User: Which surface of the type II/IV secretion system protein from Sulfobacillus thermosulfidooxidans does this minibinder cover?

Target: MTTTVSLSMWDLVDQQILSAETAYRLVTHVRQHHRLLVTGSSGTGKTTLLRALLHESLMPDQSVVIVQPLNEWPSLPGARDLRITGPLTMSTLDLVQTISPDYVIIDHEGDGSEILHAVVHHPYPGLLMTWNTGIQRDPAILKAWDLVVRCSRDVHYRRTVEIIHDMAIDNL

Starting binder: MSEERKEKVKKLFLILLKLRSFVLQELRKAYVEAKGDKEAMKAIKKLKKEYKELQAEADEAMEELEKQ

Folding the sequences together gives this model.
């Protein structure tokens, strides 16, 4: 039951999963409604990171839509949230665009490039998306994200989070 | 940047992260308590706007500090 532990950003920094500087930069981007892609294989803490980031960023008058394959996200205290549970389709992405929330969470399995290309079609501000596989190398895909982070494990199997692309710094 | 300066900058990021979290939690509480009170809600929304502006100034200052 990997969903029984709700780690805060403090817990992640205390456990040295990421530095305080990285945590500060991540929260800053999310509060500015930037677009964040979180990559890494299953079990590297992508969902935990998204929950911690949203908890530190969502203002009380803002809304969030959570797109998930199964109903696993807990209620977000003090927020107006909406859950869309099931397959991730273009009609789902169109519906989210019509709802026009302040944040869009796509915590869903990745199964190829079509979902990442959908970001170009649906330029939501405040998109936080997980991706289960490696780095996207298509420059057109990469330019759709303000921030790309990688969740991984080091040689000692400790979880780590690193920023691998930041649009404002990387001259894009 | 010396190792001593790097450690002080790390502590500053942690302090600011904690401060931002604290203010956000207090804003959430205030919104709940002000529900249905138009004047209280106006005051809290003004404080929220001022907080967001101050956060932007702090973010710029931290970026400047990192470049040193």
């Amino acid at each position: 039951m990997t969903t029984t532990v709700s780690l805060s950003m403090w817990d992640l920094v205390d456990q040295q999963i990421l530095s305080a500087e990285t945590a500060y930069r991540l929260v800053t981007h999310v509060r500015q409604h930037h677009r964040l892609l979180v990559t890494g294989s299953s079990g590297t803490g992508k969902t935990t990171l998204l929950r911690a980031l949203l908890h530190e960023s969502l203002m009380p008058d803002q809304s969030v839509v959570i797109v998930q394959p199964l109903n696993e996200w807990p209620s977000l205290p003090g927020a107006r949230d909406l859950r869309i549970t099931g397959p991730l389709t273009m009609s789902t992405l169109d519906l989210v665009q019509t709802i026009s929330p302040d944040y869009v969470i796509i915590d869903h399995e990745g199964d190829g490039s079509e979902i990442l290309h959908a970001v170009v079609h649906h330029p939501y501000p405040g998109l936080l998306m997980t991706w289960n596989t490696g780095i996207q190398r298509d420059p057109a895909i990469l330019k759709a994200w303000d921030l790309v982070v990688r969740c991984s494990r080091d040689v000692h199997y400790r979880r780590t989070v690193e920023i691998i692309h930041d649009m404002a710094i990387d001259n894009l | 940047m010396s190792e001593e300066r790097k450690e002080k900058v790390k502590k500053l990021f942690l302090i600011l992260l904690k401060l931002r979290s604290f203010v956000l939690q207090e804003l959430r509480k205030a919104y709940v308590e002000a529900k249905g009170d138009k004047e209280a809600m106006k005051a809290i929304k003004k404080l929220k706007k001022e907080y967001k502006e101050l956060q932007a100034e702090a973010d710029e200052a931290m970026e400047e500090l990192e470049k040193q």

Reply: It covers a mostly helical face, including the target's Trp10 and the stretch from Ala20 to Arg31, plus His55 through Asp61, where a helix runs into a loop. Two binder helices supply the contacts. All structures and outcomes here are computed from modeled complexes, not measured.

User: The first trial puts p.Ser21Lys and p.Tyr31Leu into the binder. Should I worry about binding?

Reply: Yes, it is predicted to worsen sharply. Binder Ser21 originally touches target Trp10 and hydrogen-bonds to Glu56, while binder Tyr31 lies against target Pro60 and Asp61. The variant cannot be placed reliably. Lysine may crowd serine's site, but either replacement could be responsible.

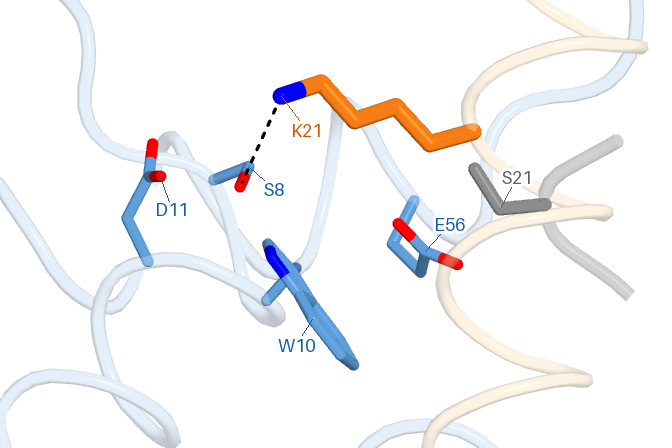
Binder p.Ser21Lys near target Trp10 and Glu56, with the old side chain gray, the new one orange and target residues blue. Here and below, any dashes link polar atoms that lie close in one sampled model; the discussion ignores those that don't recur across predictions.

User: Does the variant with p.Leu17Asn and p.Arg20His lose affinity?

Reply: Yes, the predicted loss is large. Binder Leu17 covers target Ala23 and Val27, and binder Arg20 hydrogen-bonds to target Tyr24, Thr28 and Arg31. No dependable complex emerges, perhaps because polar asparagine suits that greasy patch poorly.

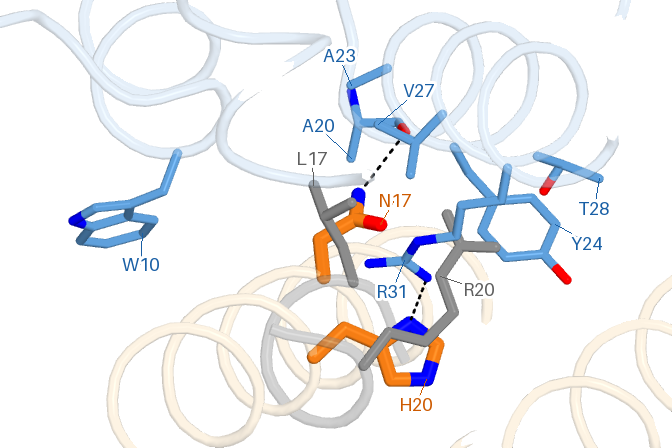
Binder p.Leu17Asn and p.Arg20His near target Ala23, Tyr24, Val27 and Thr28.

User: Would p.Phe13Trp with p.Tyr31Trp help or hurt?

Reply: Hurt, according to the prediction. Binder Phe13 sits against target Ala20, Glu21 and Tyr24, and binder Tyr31 against the target's loop. The tryptophans may be too bulky, though the variant's placement is too uncertain to tell.

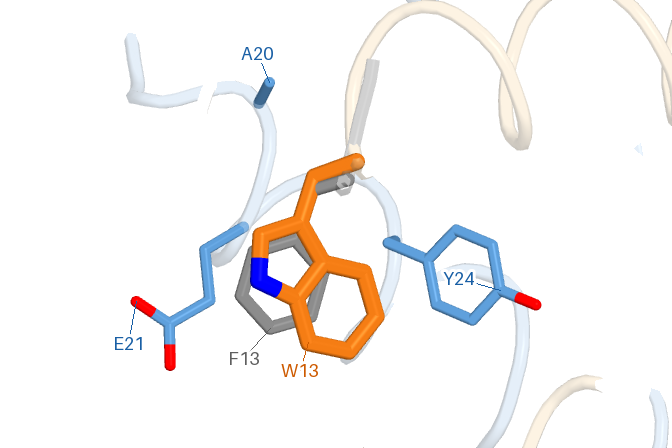
Binder p.Phe13Trp beside target Ala20, Glu21 and Tyr24.

User: Would switching to p.Leu14Met, p.Leu17Ile and p.Leu27Arg improve our hit?

Reply: No, a major setback is predicted. Binder Leu14 meets target Trp10 and Ala20, binder Leu17 covers the greasy patch, and binder Leu27 grazes target Met59 and Pro60. Altered shapes or the new charge could matter, but no reliable arrangement is available to inspect.

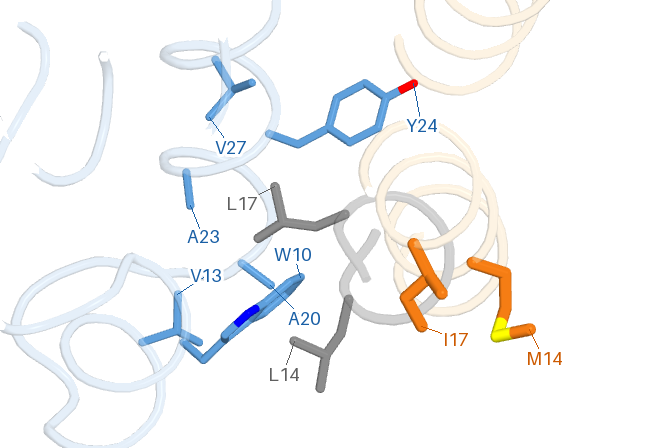
Binder p.Leu14Met and p.Leu17Ile, overlaid on the earlier pose, near target Trp10, Ala23 and Val27.

User: Do p.Lys18Gln, p.Leu24Tyr and p.Gln55Lys make the binder stick better?

Reply: No, predicted binding is much worse, with no trustworthy pose. In the starting design, Lys18 lies on target Trp10, Leu24 nestles against target Glu56, Ser57 and Met59, and Gln55 brushes target Arg31. Tyrosine may overfill its site, and the new lysine could repel that arginine.

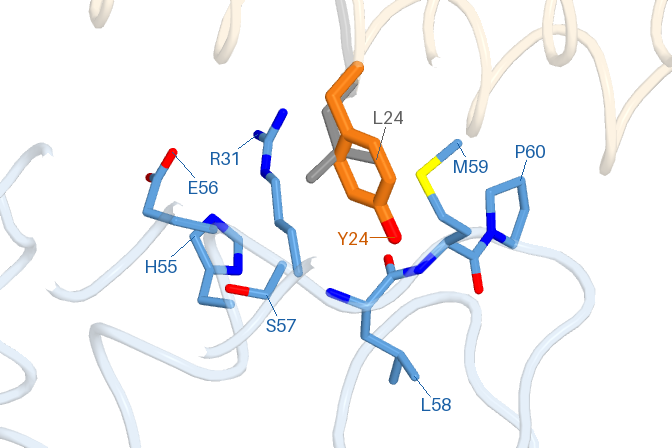
Binder p.Leu24Tyr, overlaid on the earlier pose, near target Glu56, Ser57 and Met59.

User: Do p.Lys10Asp and p.Lys48Met give the target a stronger partner?

Reply: Yes, a much stronger one in the prediction, and it becomes the current lead. Binder Met48 gives up lysine's salt bridge to target Asp61 but lies along Met59, Pro60 and Asp61, suggesting that this loop welcomes nonpolar cover. Binder Asp10 only grazes target Ala20 and Glu21, where lysine grazed Ala20. Neither replacement can take sole credit.

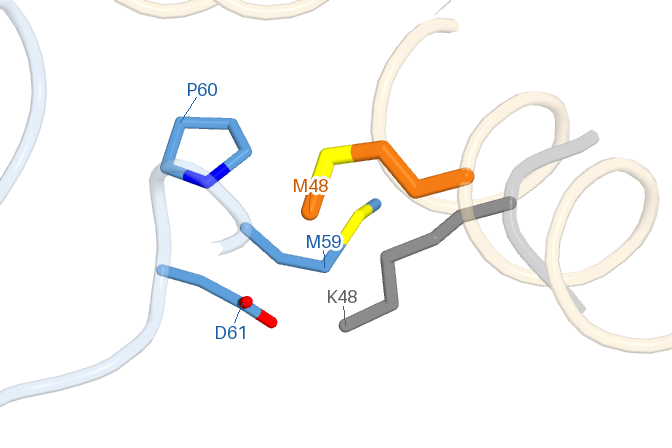
Binder p.Lys48Met beside target Met59, Pro60 and Asp61.

User: I'm worried that p.Leu14Val, p.Leu17Lys and p.Leu27Met might wreck binding. Should I be?

Reply: Yes, a steep decline is predicted. The current lead's Leu14 touches target Trp10 and Val13, its Leu17 touches target Ala23, Tyr24 and Val27, and its Leu27 skims the loop. The variant finds no credible position, plausibly because burying lysine's charge is costly.

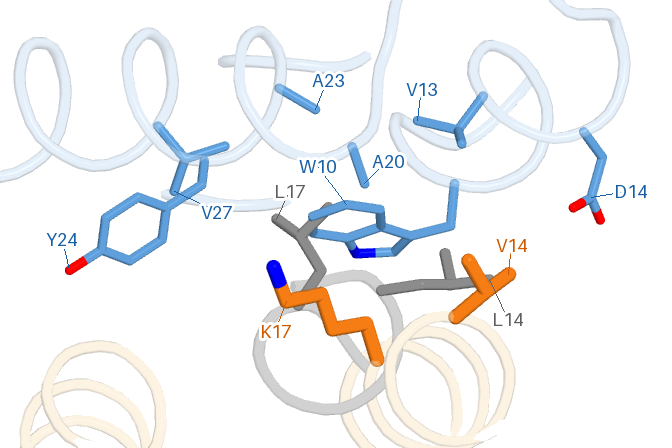
Binder p.Leu14Val and p.Leu17Lys near target Trp10, Val13, Ala23 and Val27.

User: Does affinity drop with p.Tyr31Phe and p.Tyr51Phe?

Reply: No, predicted affinity is about the same, so the current lead stays. Binder Phe31 still meets target Pro60 and Asp61. Binder Phe51 keeps target Met59 but loses the hydrogen bond to Arg31. The rings apparently matter more than their hydroxyls.

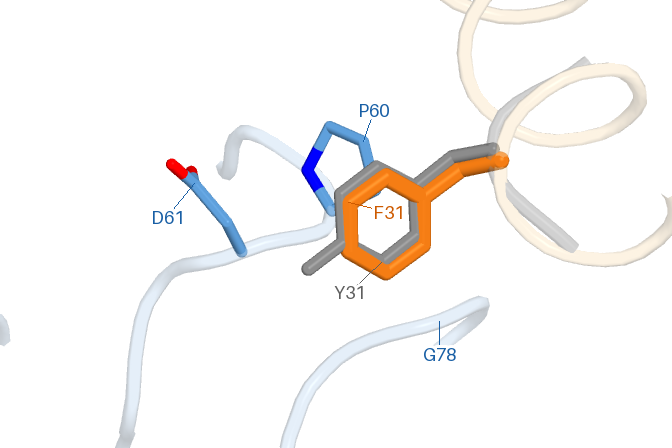
Binder p.Tyr31Phe beside target Pro60 and Asp61.

User: Would p.Ala43Glu with p.Glu66Lys help or hurt the interaction?

Reply: Help, the prediction says, and both carry forward. Binder Glu66 faces a like charge in target Glu21, whereas Lys66 forms a salt bridge with it, despite nearby target Arg25. That probably explains the gain, since binder position 43 has no lasting target contact either way.

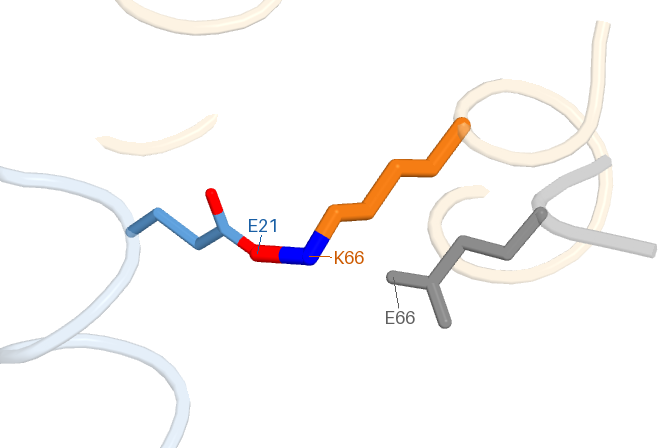
Binder p.Glu66Lys beside target Glu21, with the old binder overlaid on the new pose.

User: Would trading the current lead for the p.Arg28Leu and p.Tyr51Arg variant be an improvement?

Reply: No, a large predicted setback. Binder Arg28 hydrogen-bonds to the backbone of target His55 and Leu58, which leucine's side chain cannot do, and binder Tyr51 rests on target Arg31 and Met59. The variant docks differently, with its Leu28 on target Ala23 and Tyr24 and its Arg51 paired with target Glu56. It may have lost an anchor.

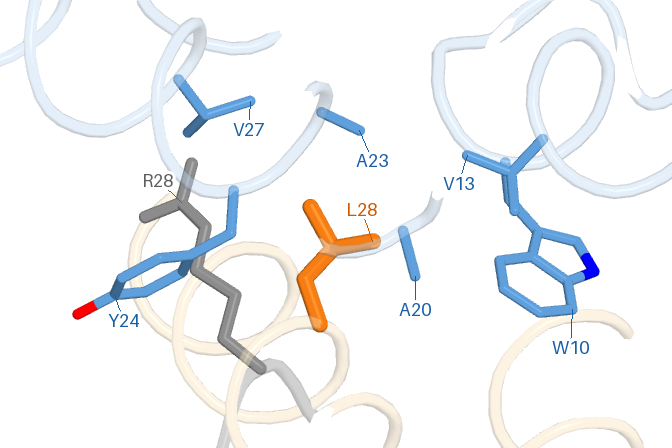
Binder p.Arg28Leu near target Ala23 and Tyr24, with the old binder overlaid on the new pose.

User: Does the binder hold on better with p.Phe13Val, p.Leu17Gln and p.Arg20Ile?

Reply: No, computed binding is far worse. These alter the binder's contacts along the target helix bearing Tyr24, including Arg20's hydrogen bond to target Thr28, and leave no convincing complex. Glutamine in place of nonpolar Leu17 is a suspect, though it is not isolated.

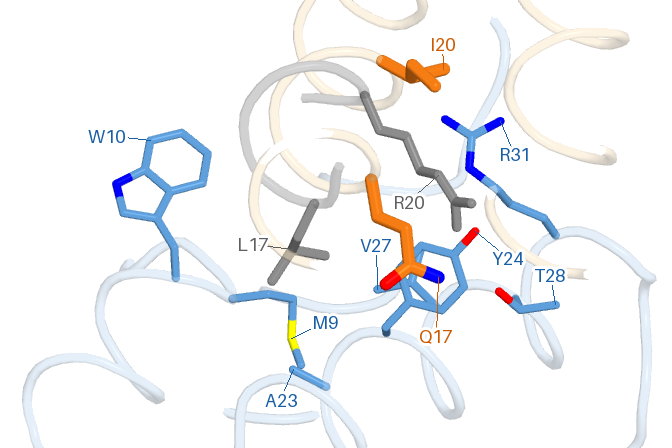
Binder p.Leu17Gln and p.Arg20Ile, overlaid on the earlier pose, near target Ala23, Val27 and Thr28.

User: Do p.Val9Ile, p.Phe13Ala and p.Phe22Gln make a stronger partner than the current lead?

Reply: No, a roughly equivalent one is predicted, and none is kept. Binder Ala13 retains target Ala20 and Tyr24 but releases Glu21, which binder Ile9 now brushes. Binder Gln22 loses phenylalanine's contact with target Trp10. Meanwhile, binder Asp10 gains hydrogen bonds to the backbone of target Ala20 and Glu21, possibly offsetting the losses.

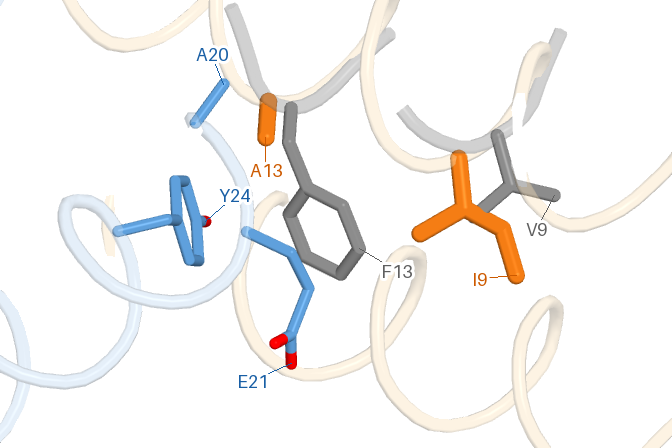
Binder p.Val9Ile and p.Phe13Ala near target Ala20, Glu21 and Tyr24.

User: Should I fear for binding with p.Leu24Val and p.Lys52Ala?

Reply: Yes, it is predicted to suffer badly. Binder Leu24 fits against target Glu56, Ser57 and Met59, whereas valine hardly reaches that stretch. Binder Ala52 loses lysine's contact with target Met59, and binder Tyr51 slips off it too. Uncovering that methionine is a likely cost.

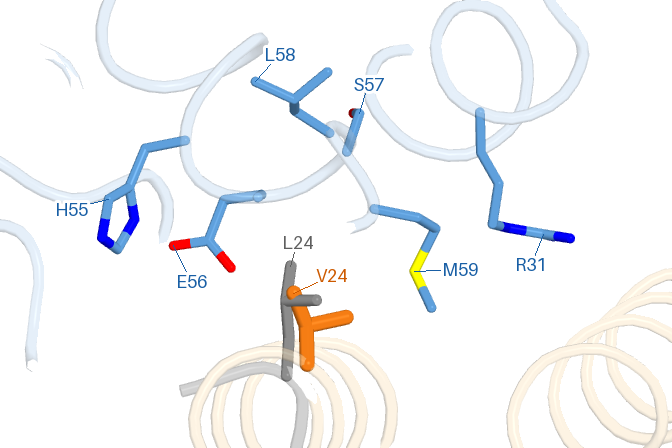
Binder p.Leu24Val near target Glu56, Leu58 and Met59.

User: Is affinity lost with p.Lys18Glu and p.Tyr31Phe?

Reply: Yes, predicted affinity falls. Binder position 18 still touches target Trp10, and position 31 still touches target Pro60 and Asp61, so contacts don't explain it. Phe31 is tolerated in an earlier trial, which casts suspicion on the charge reversal.

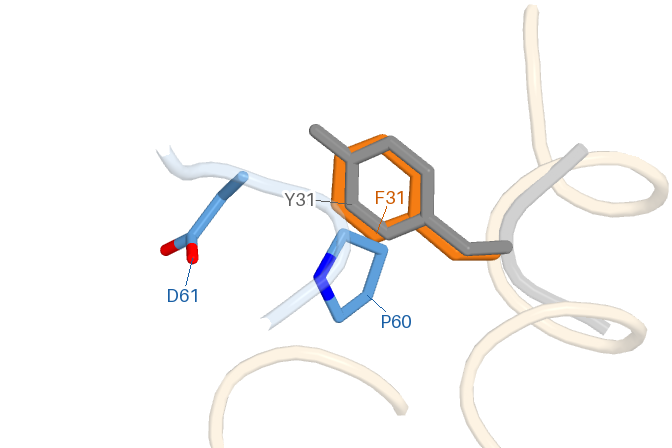
Binder p.Tyr31Phe against target Pro60 and Asp61.

User: Would p.Phe13Ala, p.Arg20Phe and p.Gln25Asp help or hurt?

Reply: Help, by prediction, making this the current lead. Binder Ala13 again releases target Glu21, whose backbone hydrogen-bonds to binder Asp10. Binder Phe20 only skims target Tyr24 and Arg31, giving up the bond to Thr28 but removing a positive charge near Arg31. Binder position 25 shifts its faint contact from target Trp10 to His55. Charge relief may contribute, but the effects cannot be separated.

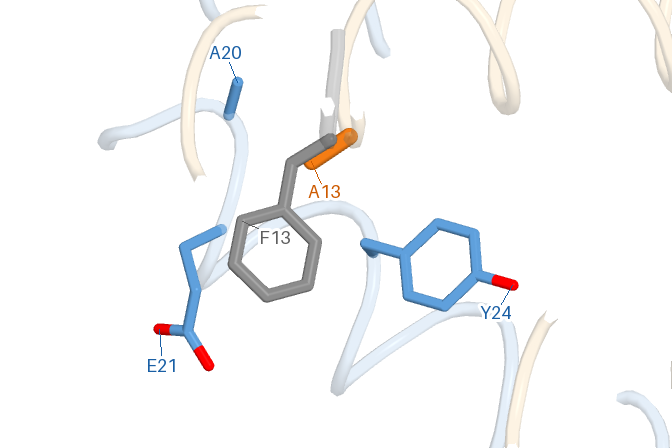
Binder p.Phe13Ala beside target Ala20, Glu21 and Tyr24.

User: Would adding p.Ala13Leu and p.Lys66His improve our hit?

Reply: No, a setback is predicted. Binder Leu13 reaches target Glu21, while binder Asp10 loses its backbone hydrogen bond there. Binder His66 merely brushes that glutamate, without lysine's salt bridge. Either loss could account for it.

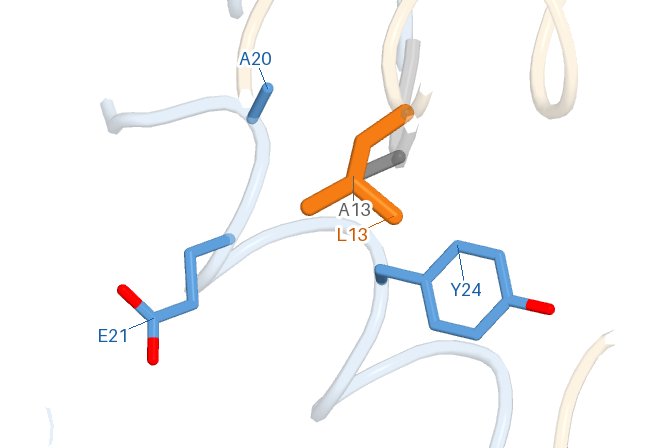
Binder p.Ala13Leu beside target Ala20, Glu21 and Tyr24.

User: Which design is best overall?

Reply: The one carrying p.Lys10Asp, p.Phe13Ala, p.Arg20Phe, p.Gln25Asp, p.Ala43Glu, p.Lys48Met and p.Glu66Lys. It is predicted to bind far better than the start, with a confidently modeled interface.

Final binder: MSEERKEKVDKLALILLKLFSFVLDELRKAYVEAKGDKEAMKEIKKLMKEYKELQAEADEAMEELKKQ

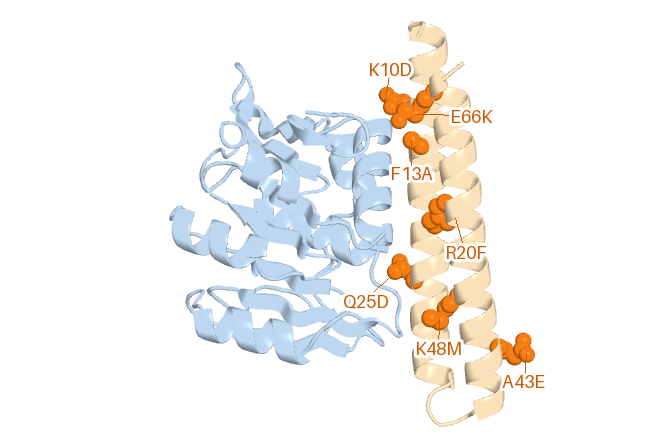
The final complex, with the target pale blue, the binder pale orange and side chains that differ from the start as orange spheres.

User: What does this target want from a binder?

Reply: The predictions favor a nonpolar core, with binder Leu14 on target Trp10, binder Leu17 on target Ala23, Tyr24 and Val27, and small binder Ser21 bonding to target Glu56. Around the target's Met59 to Asp61 loop, they favor binder Leu24, Met48, Lys52 and aromatic rings at 31 and 51, with Arg28 gripping the nearby target backbone. Near target Glu21, they favor a positive binder residue at 66 and a small one at 13, which seems to let Asp10 reach the backbone.

Since replacements come in groups, the cautions are inferences: avoid polar residues at binder position 17, resizing Ser21 or Leu24, removing Arg28, tryptophans at 13 and 31, and negative charge at 18 or 66.